Variants of an antibody against an SRPBCC family protein

The target was a bacterial SRPBCC family protein: MIQRLVTSQVVNKPLDVVWRFFATPKNLNRITPPRMGFNFVSGFDQEMKEGLLIEYKVQILPLITTSWLTEITYMTPLESFVDEQRIGPYRFWYHEHRFHSLGTQTLVSDTITYSLPFGIIGNSPIPSAFVRSQLQSIFSYRHEKVNAIFNDDN

The starting antibody Fv, numbered sequentially along each chain, was: VH: EVQLVQSGAEVKKPGASVKVSCKASGYIFYRDPMHWVRQAPGQGLEWIGGIFPNSGLTKYRQKFQGRVTMTADTSTSTVYMELSSLRSEDTAVYYCARKGDNGRFSRDDERGFVWGQGTLVTVSS VL: DVQVTQSPSSLSASVGDRVTITCRSSQSLKLSSGINRLSWYLHKPGKAPQLLIYEASNRASGVPDRFSGSGSGTDFTLTISSLQPEDFATYYCMQDLLFPYTFGQGTKVEIK

Every structure and binding outcome described here was computed rather than measured.

The first mutant had threonine in place of heavy-chain Tyr30 and asparagine in place of heavy-chain Gly103. The tyrosine hydrogen-bonded to target Arg4 and lay against Val6, while the glycine had no lasting contact. With these mutations, binding would probably be compromised. No reliable pose emerged, although threonine may have been too short to replace the ring.

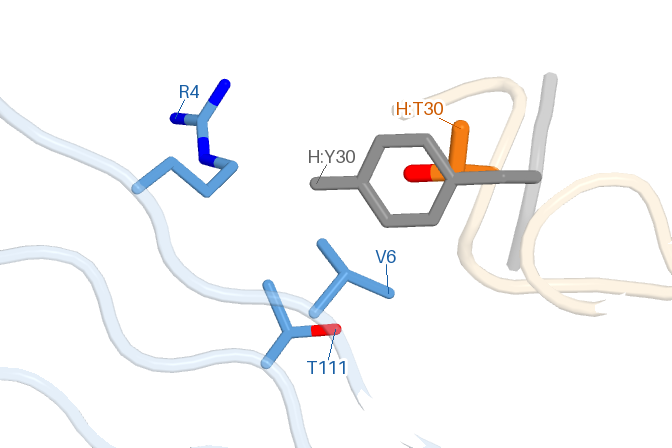
Threonine (orange) in place of heavy-chain Tyr30 (gray), with target Arg4, Val6 and Thr111 (blue). Only one of the repeated predictions is pictured each time, with dashes for its possible hydrogen bonds; the text counts only contacts that most of the models share.

Next came glutamate in place of heavy-chain Asp101, which formed a salt bridge with target Arg98, and arginine in place of heavy-chain Phe105, which rested on target Tyr74 and Val82. The model suggested that the pair hindered recognition. The geometry was uncertain, so neither the longer acid nor the charge replacing an aromatic ring could be singled out.

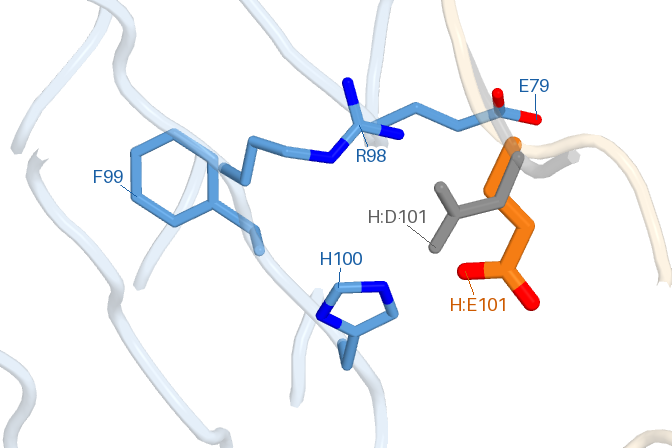
Glutamate in place of heavy-chain Asp101, with target Glu79, Arg98 and His100.

Glutamine in place of heavy-chain Asn54 accompanied threonine in place of heavy-chain Lys59. The asparagine grazed the target around Val6 and Ser8, and the lysine leaned on target Leu102. Against the baseline, predicted binding was judged worse. The complex could not be placed reliably, but threonine plausibly lacked lysine's reach.

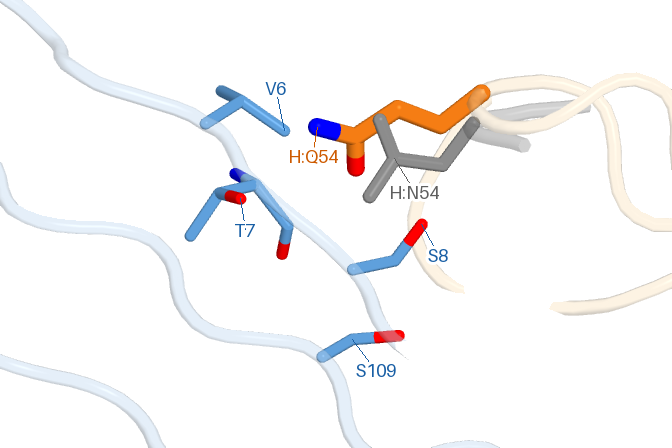
Glutamine in place of heavy-chain Asn54, overlaid on the baseline pose, with target Val6 and Ser8.

Threonine was then put in place of both heavy-chain Tyr30, the partner of target Arg4 and Val6, and heavy-chain Asp101, the partner of target Arg98. The predicted consequence was weakened binding. New contacts were unresolved, and losing either the ring or the charge could have been responsible.

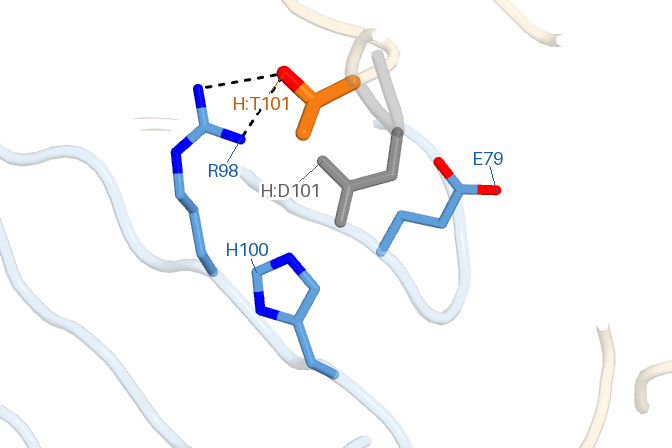
Threonine in place of heavy-chain Asp101, with target Glu79, Arg98 and His100.

Another mutant had serine in place of heavy-chain Asn102, which brushed the target around Thr76, Glu79 and Ser80, and tyrosine in place of heavy-chain Gly103, which lacked a steady partner. Following these mutations, the complex was predicted to be less stable. No dependable structure explained this, though replacing glycine may have restricted the CDR-H3 loop.

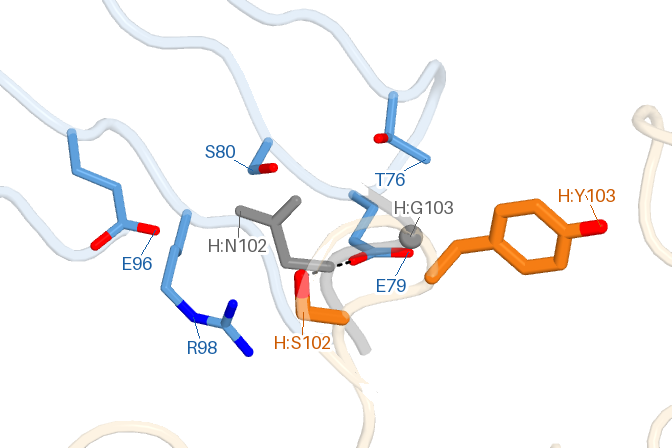
Serine and tyrosine in place of heavy-chain Asn102 and Gly103, with target Thr76, Glu79 and Ser80.

Valine in place of heavy-chain Phe52 was combined with tyrosine in place of heavy-chain Asp101 and phenylalanine in place of light-chain Ser32. Phe52 sat against target His100, Leu102 and Leu107, Asp101 paired with target Arg98, and Ser32 skimmed target Asp16 and Leu78. If these mutations were made, binding would probably suffer. The pose was uncertain, but valine may have covered the largely hydrophobic patch poorly.

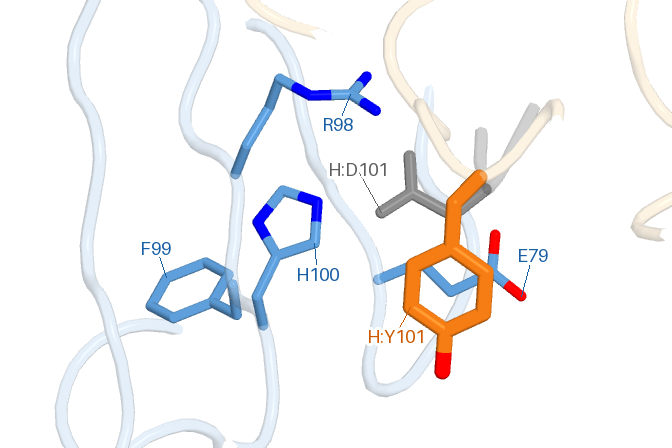
Tyrosine in place of heavy-chain Asp101, overlaid on the baseline pose, with target Glu79, Arg98 and His100.

The heavy chain next received tryptophan in place of Phe52, alanine in place of Gly100 and threonine in place of Asp101. The phenylalanine covered the target's Leu102 patch, the glycine had no regular contact, and the aspartate bridged to target Arg98. The model suggested greatly hindered recognition and gave no trustworthy arrangement. The larger ring may have fitted badly, though its effect was not isolated.

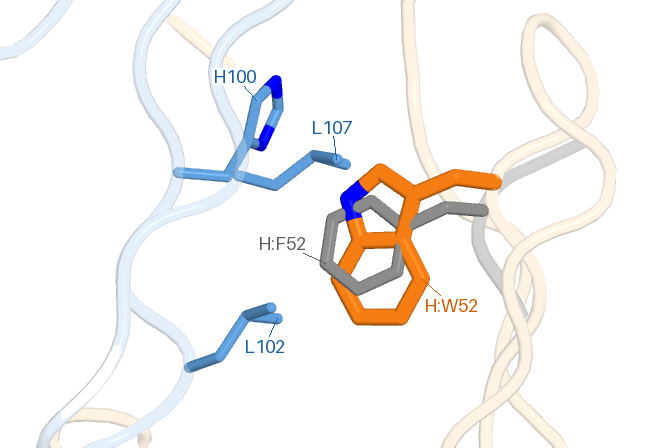
Tryptophan in place of heavy-chain Phe52, with target His100, Leu102 and Leu107.

Leucine in place of heavy-chain Phe52, on that same patch, was paired with glutamine in place of light-chain Ser33, which grazed target Pro77 and Leu78. Computed binding was judged far worse than the baseline's, with no settled pose. Smaller and larger replacements had now fared poorly, suggesting that the patch suited phenylalanine's shape, although each came with other mutations.

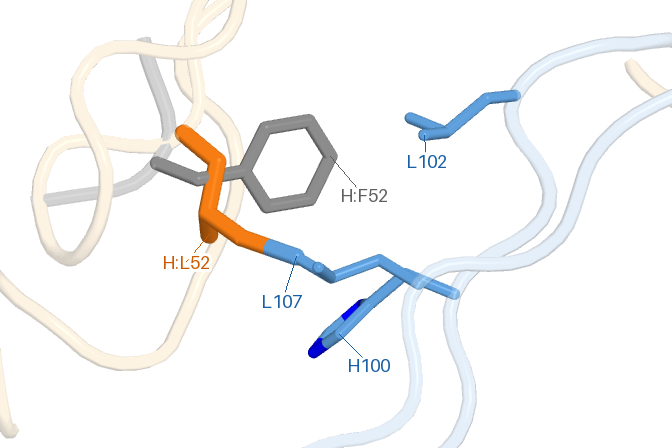
Leucine in place of heavy-chain Phe52, with target His100, Leu102 and Leu107.

Threonine in place of heavy-chain Gly103, which had no stable contact, came with isoleucine in place of light-chain Ser32, at the edge of target Asp16 and Leu78. Weakened binding was the expected consequence. Contacts could not be assigned, but a stiffer loop or a hydrophobic group beside the aspartate might have contributed.

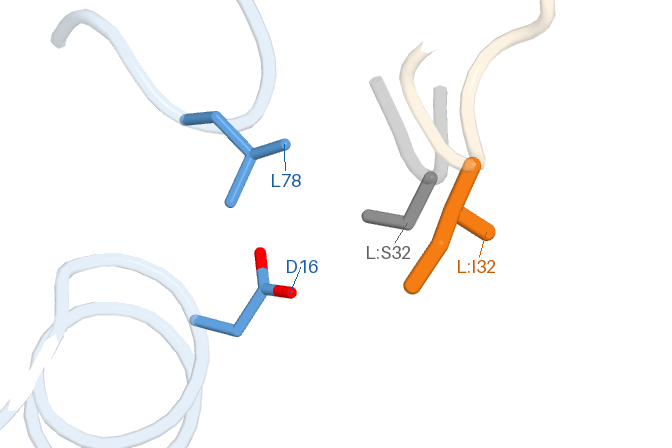
Isoleucine in place of light-chain Ser32, overlaid on the baseline pose, with target Asp16 and Leu78.

Threonine in place of heavy-chain Asp101, the partner of target Arg98, was tried with tyrosine in place of heavy-chain Asn102, which lay loosely near target Glu79 and Ser80. Following these mutations, the modelled complex was less stable. Its geometry was unreliable, leaving crowding by tyrosine only a possibility. The starting design remained the baseline.

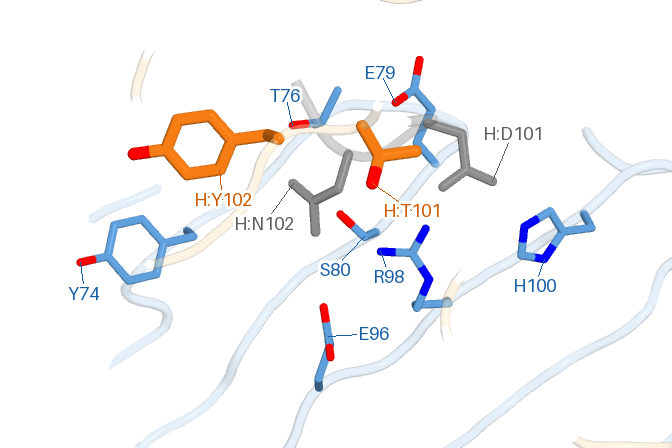
Threonine and tyrosine in place of heavy-chain Asp101 and Asn102, overlaid on the baseline pose, with target Glu79, Ser80 and Arg98.

Threonine in place of heavy-chain Asp101, opposite target Arg98, was also combined with proline in place of light-chain Leu98, which skimmed target Ser101 and Gly103. With this pair, binding would probably be much improved, and it became the baseline. Threonine hydrogen-bonded to target Arg98, and light-chain Phe99 gained a backbone hydrogen bond with target Ser101, although heavy-chain Phe52 and Leu57 lost their packing against target Leu102. Proline itself made only glancing contacts. Since the same threonine had appeared in poorer mutants, proline may have helped by shaping CDR-L3.

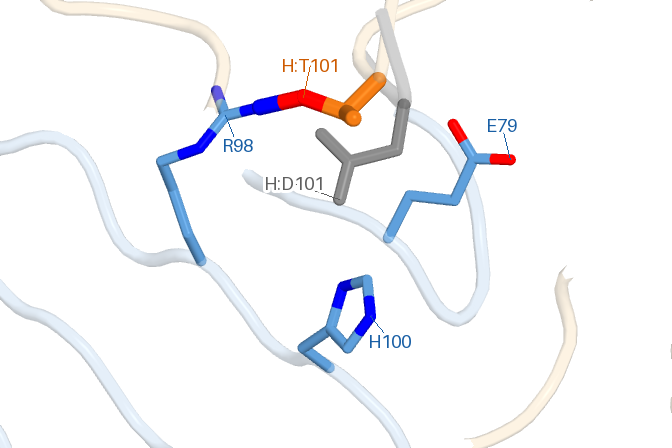
Threonine in place of heavy-chain Asp101, with target Glu79, Arg98 and His100.

The light chain then took serine in place of Leu97, which brushed target Ser101, and glutamine in place of Phe99, which bonded to that serine and lay on target Leu102. The model suggested severely hindered recognition. Serine remained peripheral, and glutamine kept neither the bond nor the packing. These losses apparently outweighed new heavy-chain contacts with target Val10, Thr76 and Leu102.

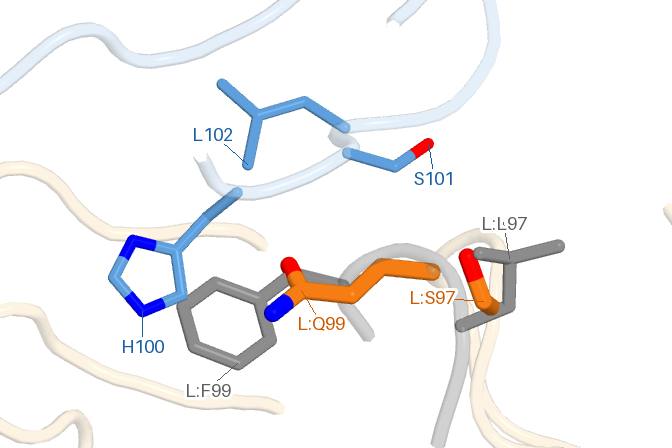
Serine and glutamine in place of light-chain Leu97 and Phe99, with target His100, Ser101 and Leu102.

Asparagine in place of light-chain Leu97, beside target Ser101, was paired with serine in place of light-chain Tyr101, which had no persistent target contact. Predicted binding was judged better, and both mutations were carried forward. Asparagine only grazed target Leu15 and Ser101, and serine found no partner. The benefit was perhaps indirect: the pose shifted, heavy-chain Tyr30 and Phe52 regained contacts, and light-chain Glu55 no longer lay near the like charge of target Glu79.

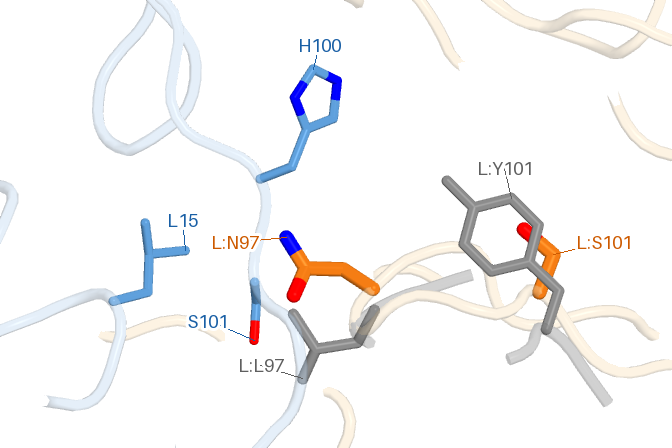
Asparagine and serine in place of light-chain Leu97 and Tyr101, with target Leu15, His100 and Ser101.

Histidine in place of heavy-chain Thr101 came with glutamate and alanine in place of light-chain Leu31 and Ser32. Threonine touched target Thr76 and Glu79 and bonded to Arg98, leucine met target Leu78, and serine now hydrogen-bonded to target Asp16. The computed consequence was weakened binding. Histidine hydrogen-bonded to target Glu79 and Arg98, but the Asp16 bond disappeared, glutamate placed a charge against Leu78, and heavy-chain Tyr30 left target Val6, which together may have cost more.

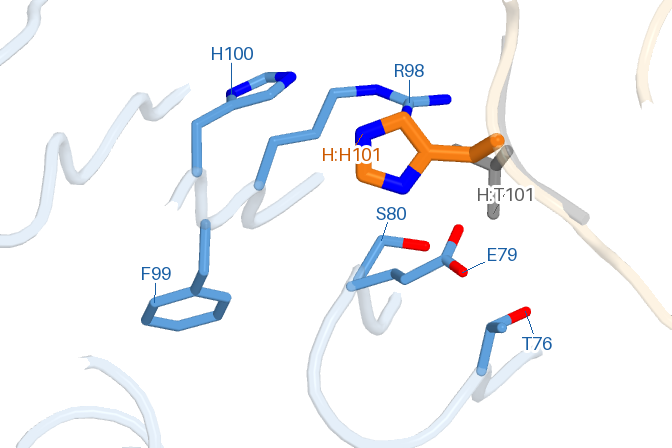
Histidine in place of heavy-chain Thr101, with target Thr76, Glu79 and Arg98.

Threonine in place of heavy-chain Tyr30 was joined by leucine and proline in place of light-chain Asn97 and Phe99. Tyrosine engaged target Arg4, Val6 and Thr111, asparagine skimmed target Leu15 and Ser101, and phenylalanine held target Ser101 and Leu102. Following these mutations, the predicted complex was less stable. Both new light-chain residues nestled against target Ser101, but heavy-chain Thr30 scarcely reached target Val6, and heavy-chain Thr101 lost its hydrogen bond to target Arg98. Removing the tyrosine was again a plausible cause.

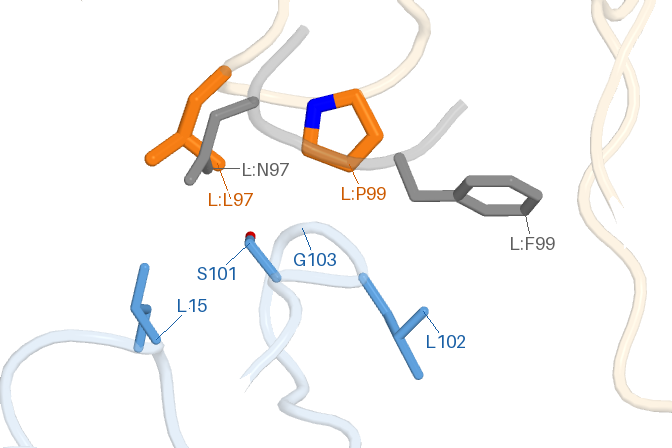
Leucine and proline in place of light-chain Asn97 and Phe99, with target Leu15, Ser101 and Leu102.

In the heavy chain, threonine was put in place of Ser55, which grazed target Ser8 and Leu107, and valine in place of Leu57, which rested on target Leu102. These mutations would probably compromise binding. Threonine settled against target Ser8, but valine made no lasting contact, suggesting that leucine's extra length mattered.

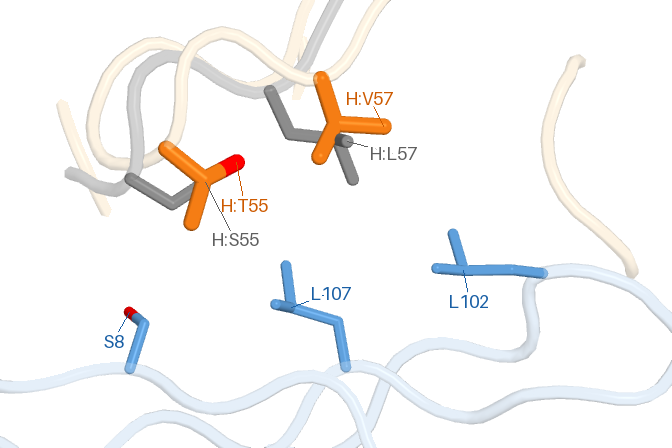
Threonine and valine in place of heavy-chain Ser55 and Leu57, with target Ser8, Leu102 and Leu107.

Proline was put in place of both heavy-chain Asn102 and light-chain Phe99, with tyrosine in place of light-chain Ser101. Asparagine had a backbone hydrogen bond to target Glu79, phenylalanine held target Ser101 and Leu102, and serine had no steady partner. The model suggested enhanced recognition, and this mutant became the baseline. Heavy-chain Pro102 fitted against target Thr76 and Glu79 with a backbone hydrogen bond to Ser80, light-chain Pro99 lay on target Ser101 and Leu102, and tyrosine made no regular contact. Heavy-chain Leu57 and Lys59 gained contacts, while heavy-chain Asp32 lost its salt bridge to target Arg98. The prolines may have stiffened both loops favorably, though no mutation was isolated.

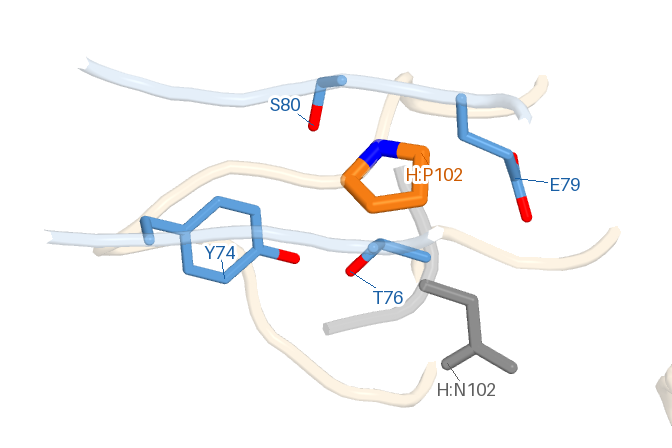
Proline in place of heavy-chain Asn102, with the previous binder overlaid on the new pose beside target Thr76, Glu79 and Ser80.

This mutant was the best overall, with predicted binding far better than at the start: VH: EVQLVQSGAEVKKPGASVKVSCKASGYIFYRDPMHWVRQAPGQGLEWIGGIFPNSGLTKYRQKFQGRVTMTADTSTSTVYMELSSLRSEDTAVYYCARKGTPGRFSRDDERGFVWGQGTLVTVSS VL: DVQVTQSPSSLSASVGDRVTITCRSSQSLKLSSGINRLSWYLHKPGKAPQLLIYEASNRASGVPDRFSGSGSGTDFTLTISSLQPEDFATYYCMQDNPPPYTFGQGTKVEIK

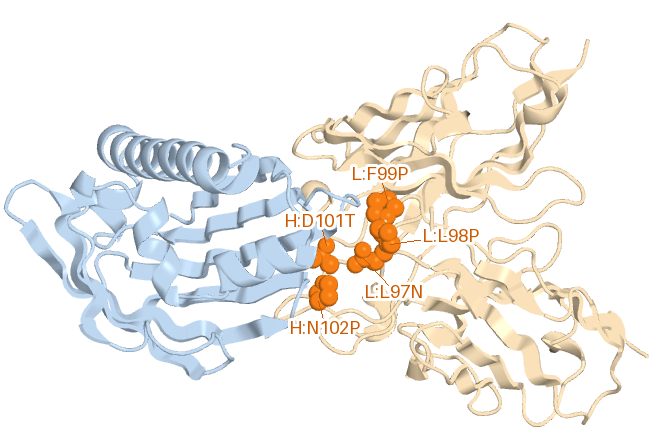
The final complex, with the target pale blue, the binder pale orange and side chains differing from the start as orange spheres.

Overall, the predictions favored hydrophobic cover of target Leu102 and Leu107 by heavy-chain Phe52 and Leu57, and of target Leu78 by light-chain Leu31, with aromatic heavy-chain Tyr30 over target Val6. The best design set arginines against the target's acids: heavy-chain Arg31 at Glu96, heavy-chain Arg104 at Glu84, and heavy-chain Arg111 and light-chain Arg37 at Glu79. Small polar side chains supplied hydrogen bonds, from heavy-chain Thr101 to target His100 and from light-chain Ser32 and Asn97 to target Asp16 and Ser101. Prolines at heavy-chain 102 and light-chain 98 and 99 were favored in combination with other mutations, and a salt bridge to target Arg98 appeared dispensable.

The predictions disfavored mutants that replaced heavy-chain Phe52 or Gly103, shortened heavy-chain Tyr30, Leu57 or Lys59, made light-chain Ser32 nonpolar, or put glutamine at light-chain 99. Because every mutant carried several changes, these preferences remained inferences.